The target is phosphohistidine phosphatase from Halomonas.

Target sequence: MPRELLLLRHGKSDWSKPVCDMARPLKQRGKRGSRRMGAWLAREGRVPERILTSPAERARATAETCAKAMGLARDAVVIEASLYEAGPEALVQAVACCPAAVSRLMVVGHNPGLEALLVWLLPESPPVPDDGKLLPTASLARLTLDGPWSSLGAGKARLVEIQRVRELPADLP

Starting nanobody, numbered sequentially along the chain: EVQLVESGGGLVQTGDSLRLSCAASGSISSGNSIAWFRQAPGKQRELVARVISPDIFLYADFAKVRFTISRDTAKQTVYLQMSSLRPEDTAVYYCAVDRRDYEYWGQGTQVTVSS

Predicted structure:
């Protein structure tokens, strides 16, 4: 059975507050979008066994809100310091260290690193929407991997779907 | 606090090559993703190419063979090398950057390809 990697960009941030970047919170619509994404993943049977998140407040809140909506235990969400504004190299390292027993992993983080990782993992460039945005805020990319987490490499994944929060079904709880 | 200025446009003939430049200033680092878009008369703006990180690029299908995006971080400049130009490539070309969940756009540079 192929392993699945879920790349989730954090929800919409609140730039109105005079806080450092690490402490920048989600907007309410960002939190609501995170809840709806989690509910959608649960409905589709795509609940991850582990969530890695950047320590940034906006990413951690996205991960925790999503996990709660999926019914995951609190310890399923792991804060990984190296994911804060990580480039693709740090993202690859974090994913490669995932325990072999985990079959579905979610990473909650930031662009451009998530977009860079997505493109790097695919053998061909993914389809580009007309608006040119591959992973807007609160968007999720679902990929399958042929092999263990430790063998993560360029072109070694297949893109199954990209789900934007605004395109989620209206009837989510 | 972010400014993007495109240059290098002009009138060229079918089959010619042209290099566009996007000079970036303000709060921009090598970690920001910079892209070229174009908009032909009566059409929607469309992605041409994006440099996501120093070694990761994204191209629209029409651009994959004929266009190359590159970045010179020392000059804070992103280039779009266009070859084998066709009349269908006639458009205003814009550069854009995604920073802090907000997109910044340049004023655009006109490229006109005659038969």
């Amino acid at each position: 059975m192929p392993r699945e990697l879920l790349l989730l960009r954090h929800g919409k941030s609140d730039w109105s507050k005079p806080v450092c970047d690490m402490a920048r919170p989600l907007k309410q619509r960002g939190k609501r979008g995170s809840r709806r994404m989690g509910a959608w993943l649960a409905r589709e049977g795509r609940v991850p066994e582990r969530i890695l998140t950047s320590p940034a407040e906006r990413a951690r809140a996205t991960a925790e809100t999503c996990a709660k909506a999926m019914g995951l235990a609190r310890d399923a969400v792991v804060i990984e310091a190296s994911l804060y504004e990580a480039g693709p190299e740090a993202l690859v390292q974090a994913v490669a260290c995932c325990p072999a027993a985990v079959s579905r992993l979610m990473v909650v983080g930031h662009n451009p690193g998530l977009e860079a990782l997505l493109v790097w993992l695919l053998p061909e460039s993914p389809p580009v929407p007309d608006d040119g945005k591959l992973l807007p805020t609160a968007s999720l990319a679902r990929l399958t991997l042929d092999g263990p987490w430790s063998s993560l490499g360029a072109g070694k994944a297949r893109l199954v779907e990209i789900q934007r929060v605004r395109e989620l079904p209206a009837d989510l709880p | 606090e972010v400014q993007l200025v495109e240059s290098g446009g002009g009138l060229v003939q079918t089959g010619d090559s042209l290099r566009l430049s996007c000079a970036a200033s303000g709060s921009i680092s090598s970690g920001n993703s910079i892209a070229w878009f174009r908009q032909a008369p009566g059409k929607q703006r469309e992605l041409v190419a994006r440099v996501i990180s120093p070694d990761i690029f994204l191209y629209a299908d029409f651009a994959k063979v004929r266009f190359t995006i590159s970045r010179d971080t020392a000059k804070q400049t992103v280039y779009l090398q266009m070859s084998s130009l066709r009349p269908e490539d006639t458009a205003v070309y814009y550069c854009a950057v995604d920073r802090r969940d907000y997109e910044y756009w340049g004023q655009g540079t006109q490229v006109t390809v005659s038969s």

All structures and binding outcomes described here are computed predictions rather than experimental measurements.

The first candidate, Arg50Ile+Phe57Tyr+Asp98Asn, has severely compromised predicted affinity relative to the starting nanobody, which remains the working design. Arg50, in CDR2, originally forms a salt bridge with target Glu115 and a hydrogen bond to the backbone of target Gly132, neither of which an isoleucine side chain can make. Phe57 and Asp98 only graze the target, so Arg50Ile is the likeliest cause, although the candidate cannot be placed reliably.

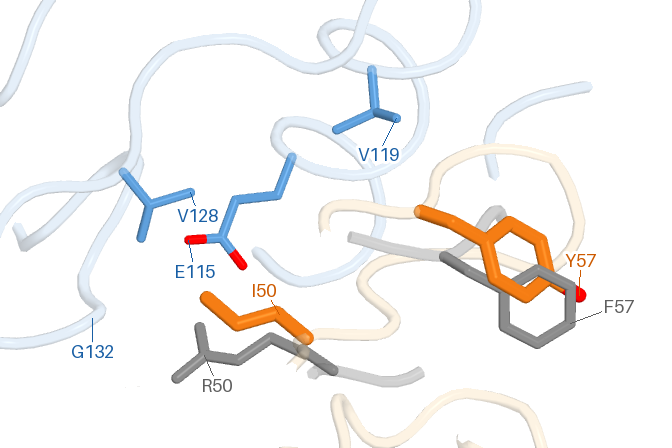
Arg50Ile+Phe57Tyr laid onto the earlier pose, with old side chains gray, new ones orange, and target Glu115, Val119, Val128 and Gly132 blue. Dashes in these pictures mark polar contacts in a single prediction; a bond that most other predictions lack is treated as absent in the text.

The predicted affinity conferred by Gly31Phe+Ile56Leu+Asp101Asn falls far below that of the working design. No dependable binding geometry emerges. In CDR3, the neutral amide gives up the charge with which Asp101 pairs with target Arg9, but added bulk at CDR1 position 31 or altered branching at CDR2 position 56 could also contribute.

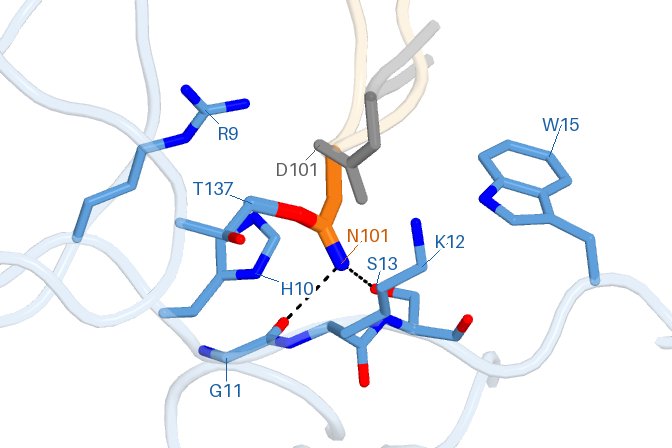
Asp101Asn with target Arg9, Lys12, Ser13 and neighboring residues.

The Gly31Ala+Phe57Trp+Leu58Phe variant is expected to leave the binder much less able to bind. In CDR2, Phe58 keeps the leucine's contact with target Val128 but exchanges target Pro126 for Val119. Binder Arg100 gains a salt bridge to target Glu85, while Arg50 loses its bridge to target Glu115, suggesting that the larger rings disturb an important CDR2 interaction.

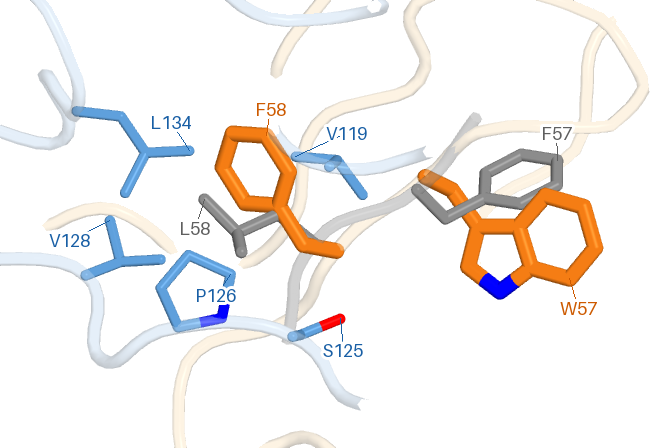
Leu58Phe+Phe57Trp with target Val119, Ser125, Pro126, Val128 and Leu134.

Between the working design and Asn32His+Asp101Glu, neither is predicted to be the better binder, and the substitutions are not retained. Position 32 makes no persistent contact in either form. The longer Glu101 preserves the salt bridge to target Arg9 and trades a hydrogen bond with target Ser13 for interactions with Lys133 and the Thr137 backbone, apparently an even exchange.

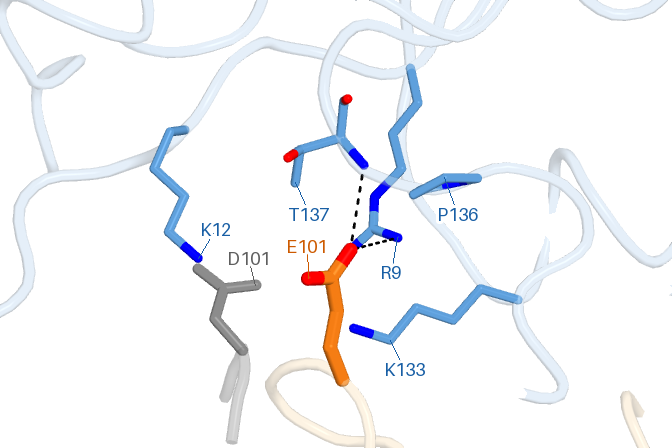
Asp101Glu, with the old binder laid onto the new pose, near target Arg9, Lys133 and Thr137.

For Ile52Arg+Arg100Trp, modelled affinity is greatly reduced. Ile52 normally lies against target Pro112, Glu115, Ala116 and Val119, a largely nonpolar helical surface that probably accommodates a long, charged side chain poorly. Without a trustworthy model of the complex, that explanation cannot be separated from the effect of tryptophan in CDR3.

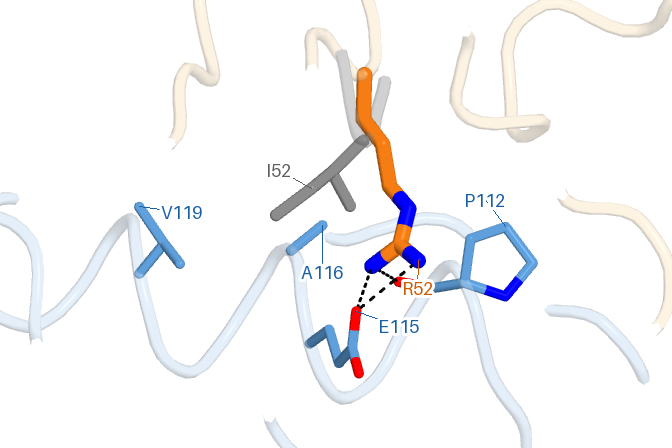
Ile52Arg with target Pro112, Glu115, Ala116 and Val119.

The computed affinity of Arg50His+Ser53Arg+Arg100Val trails that of the working design by a wide margin. Its placement is uncertain, so only the former contacts offer guidance. Histidine, shorter and mostly neutral, is unlikely to replace Arg50 at target Glu115. Arg53 adds bulk beside target Ala116, and Val100 offers less reach toward target Trp15.

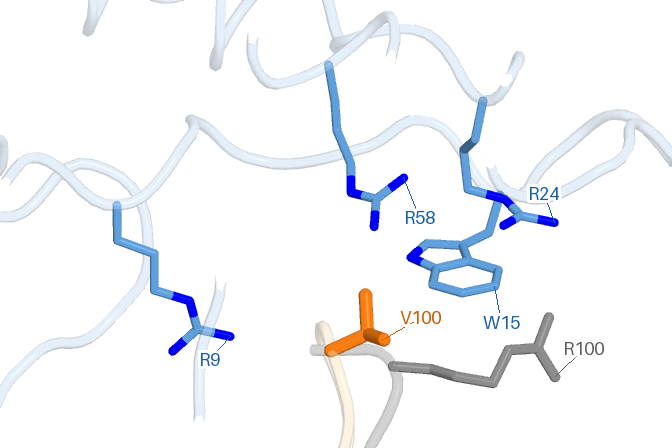
Arg100Val with target Arg9, Trp15, Arg24 and Arg58.

Ser33Gly+Ile56Arg+Arg100Leu is predicted to make the nanobody a far poorer binder. Ile56 covers target Ala116, Val119 and Trp120, whereas Arg56 retains only Trp120. Leu100 still rests on target Trp15 but lacks the earlier backbone hydrogen bond. New contacts from binder Asp98 and Arg99 seem insufficient to offset these losses and any effect of Gly33.

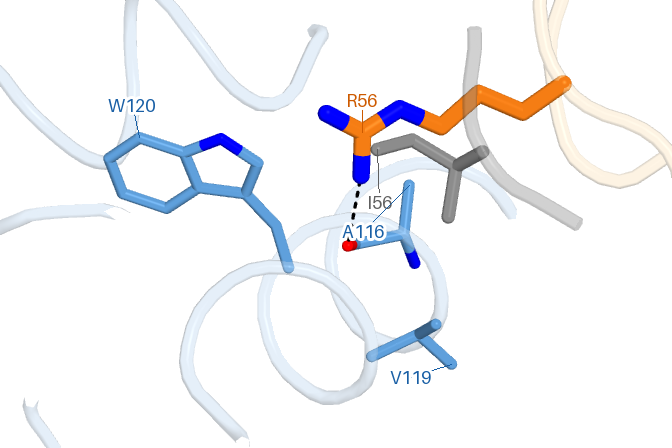
Ile56Arg with target Ala116, Val119 and Trp120.

Of the working design and the Ser33Asn variant, the working design is by far the better predicted binder. Ser33, in CDR1, only brushes target Pro112, and asparagine makes no lasting contact. However, binder Asp101 loses its salt bridge to target Arg9, which suggests that serine helps position the neighboring CDR3 loop.

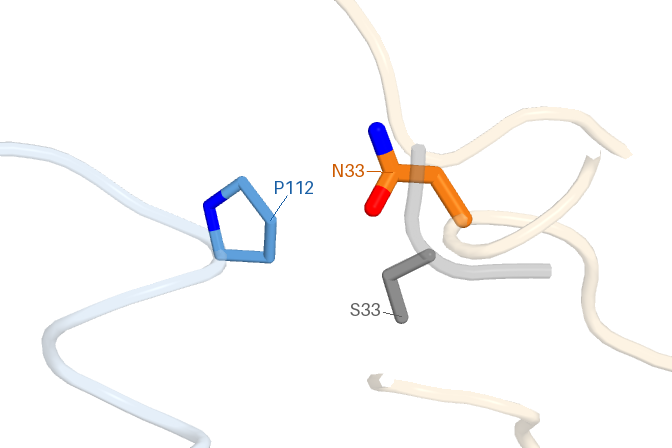
Ser33Asn with target Pro112.

Predicted affinity for Ser33Gly+Ile56Val+Phe57Tyr is compromised. The smaller Val56 stays on target Ala116 and Val119 but no longer reaches Trp120, Gly33 loses the light contact with target Pro112, and Tyr57 remains peripheral. Either the reduced packing or the removal of serine could account for the decline.

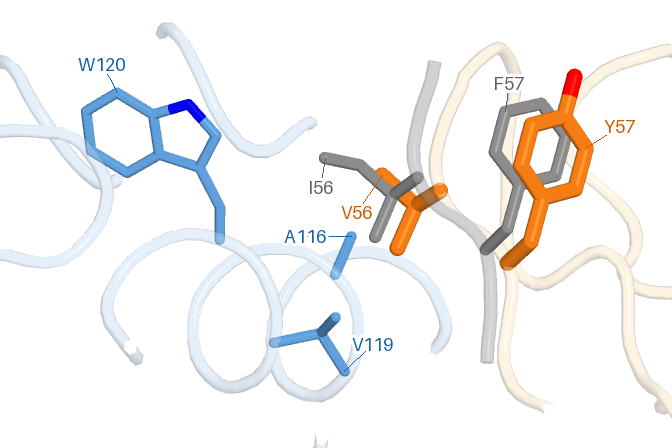
Ile56Val+Phe57Tyr with target Ala116, Val119 and Trp120.

The affinity expected from Ser33Trp+Asp101Gln lies far behind that of the working design. Gln101 leans against target Trp15 but forfeits the salt bridge to target Arg9 and the hydrogen bond to Ser13. Trp33 finds no stable partner, and framework Phe37 leaves target Gly132. Lost charge and added bulk are both plausible causes.

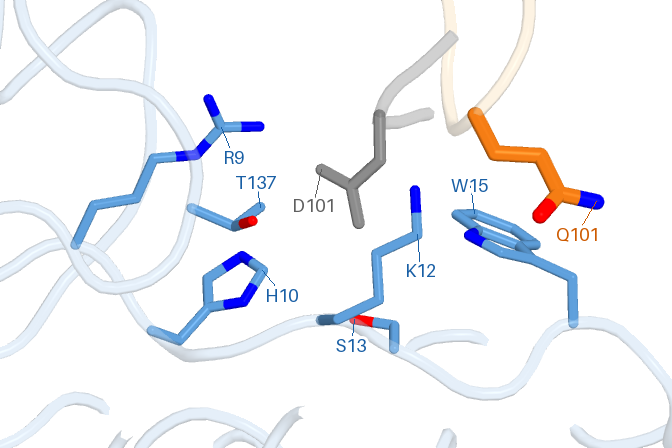
Asp101Gln with target Arg9, Ser13, Trp15 and neighboring residues.

With Gly31Ile+Ser33Thr+Leu58Ile, the nanobody is modelled as less able to bind. Ile58 keeps target Val128 but moves from Pro126 to Val119, while binder Ile56 loses target Trp120. Ile31 and Thr33 contribute little direct contact. Branching close to the backbone may unsettle the fit, although no single substitution can be blamed.

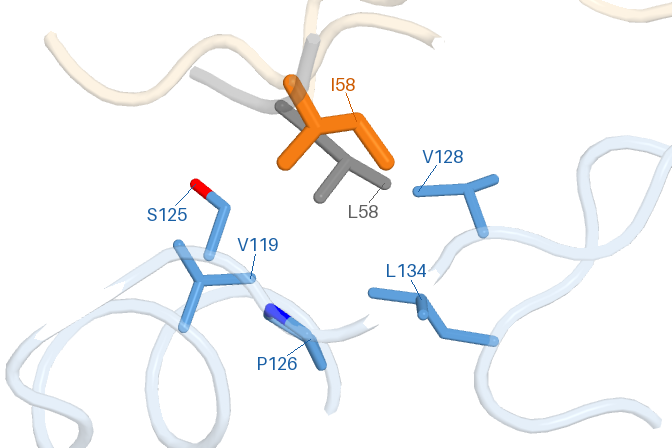
Leu58Ile with target Val119, Ser125, Pro126, Val128 and Leu134.

Of the working design and Ile52Leu+Ile56Val+Asp101Glu, the better predicted binder is the candidate, which becomes the working design. Leu52 keeps target Glu115, Ala116 and Val119 while releasing Pro112, against which binder Ser33 now settles. Val56 here reaches target Trp120, and Glu101 maintains the bridge to target Arg9. Binder Ser53 also meets target Pro88, and framework Leu47 forms a backbone hydrogen bond with target Asp130. Together, these conservative substitutions appear to refine shape while preserving chemistry.

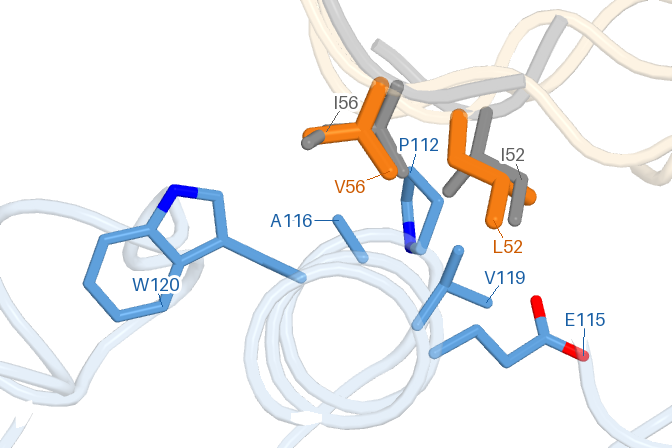
Ile52Leu+Ile56Val with target Pro112, Glu115, Ala116, Val119 and Trp120.

For Arg100Tyr, predicted affinity is improved, and the substitution is carried forward. Both residues lie against target Trp15, but with tyrosine present, the adjacent Glu101 gains a salt bridge to target Lys12 and hydrogen bonds to the side chain and backbone of target Ser13. A neutral aromatic ring may seat CDR3 better than arginine does in a region bearing several positive charges.

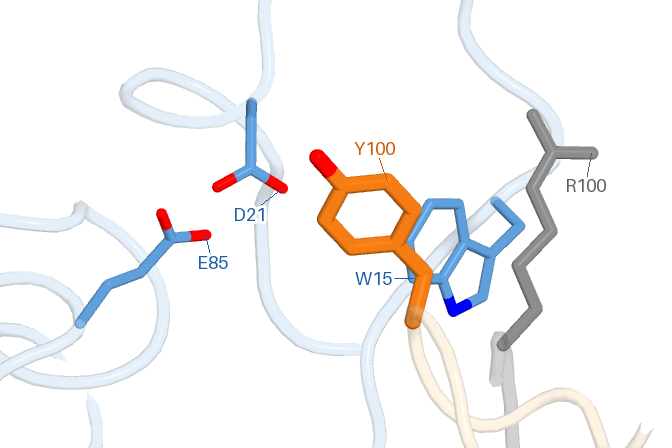
Arg100Tyr with target Trp15, Asp21 and Glu85.

The computed affinity conferred by Gly31Ser+Asn32His trails that of the working design. Both CDR1 positions remain marginal to target Pro112, with Ser31 also skimming target Glu85. The cost appears indirect: binder Glu101 loses its hydrogen bonds to target Ser13, binder Leu58 leaves target Leu134, and binder Asp98 approaches the similarly charged target Glu115.

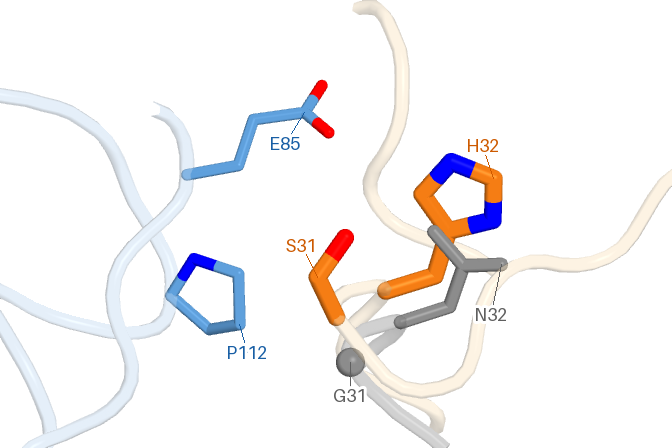
Gly31Ser+Asn32His with target Glu85 and Pro112.

Asp98Phe+Glu103Asp is expected to leave the nanobody better able to bind, and both CDR3 substitutions are retained. Asp98 has no consistent partner, whereas Phe98 lies against target Lys133, with which the shorter Asp103 still forms a salt bridge. This pairing suits lysine's hydrocarbon stem and charged tip, although the separate contributions are unresolved. Binder Tyr100 also gains hydrogen bonds to target Glu85 and, through its backbone, target Arg9, while framework Phe37 contacts target Gly132.

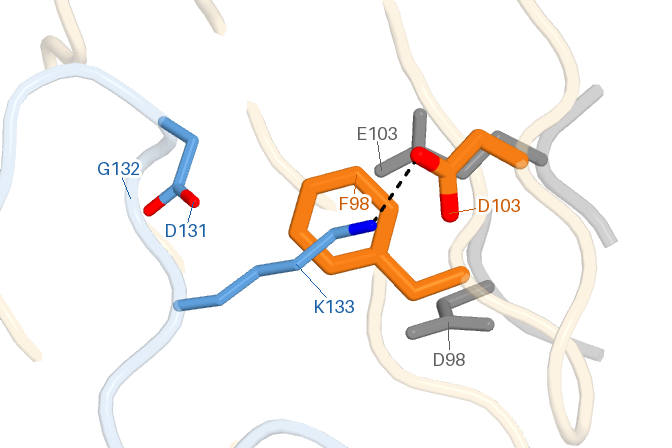
Asp98Phe+Glu103Asp with target Asp131, Gly132 and Lys133.

Between the working design and Tyr100His, predicted binding favors neither, so tyrosine stays. Histidine preserves the packing against target Trp15 and the backbone hydrogen bond to target Arg9, but gives up target Asp21 and Glu85. Those additional contacts therefore seem less important than a ring beside the tryptophan.

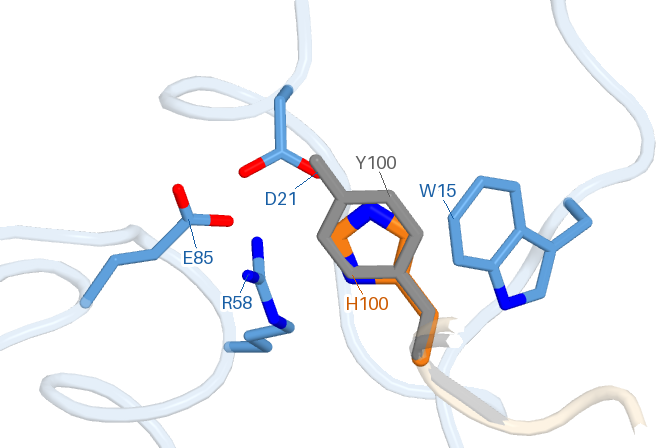
Tyr100His with target Trp15, Asp21, Arg58 and Glu85.

For Leu52Tyr, modelled affinity is severely compromised. Tyrosine gains a hydrogen bond to target Glu115 and contact with Pro112, but loses Val119. The nanobody shifts, separating framework Phe37 from target Asp131 and Gly132, and framework Leu47 from target Val128. The ring is probably too large to fit against the helix without displacing other parts of the interface.

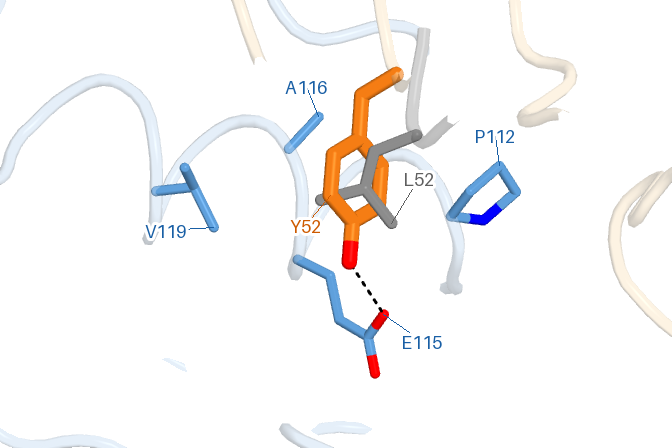
Leu52Tyr with target Pro112, Glu115, Ala116 and Val119.

The best design overall carries Ile52Leu+Ile56Val+Asp98Phe+Arg100Tyr+Asp101Glu+Glu103Asp. It is predicted to bind far better than the starting nanobody, and its interface is modelled with confidence.

Final sequence: EVQLVESGGGLVQTGDSLRLSCAASGSISSGNSIAWFRQAPGKQRELVARVLSPDVFLYADFAKVRFTISRDTAKQTVYLQMSSLRPEDTAVYYCAVFRYEYDYWGQGTQVTVSS

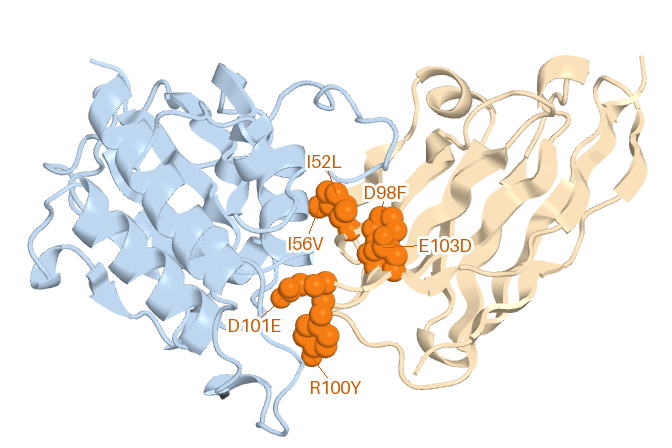
The final complex, with the target pale blue, the binder pale orange, and side chains that differ from the start as orange spheres.

Against this target, the predictions favor a CDR2 that presents moderately sized aliphatic side chains: Leu52 and Val56 on the target helix bearing Ala116, Val119 and Trp120, and Leu58 against target Val128 and Leu134. Binder Arg50 supplies the positive charge for target Glu115, while framework Phe37 and Leu47 cover the target loop around Gly132. In CDR3, they favor tyrosine or histidine at position 100 beside target Trp15, an acid at 101 facing target Arg9 and Lys12, and Phe98 together with an acid at 103 around target Lys133.

The same predictions discourage tyrosine at binder position 52 and asparagine at 33. Less directly, because the evidence comes from combined substitutions, they argue against any other replacement of Ser33, enlarging Gly31, replacing Arg50 or Leu58, neutralizing position 101, or placing arginine at 52 or 56.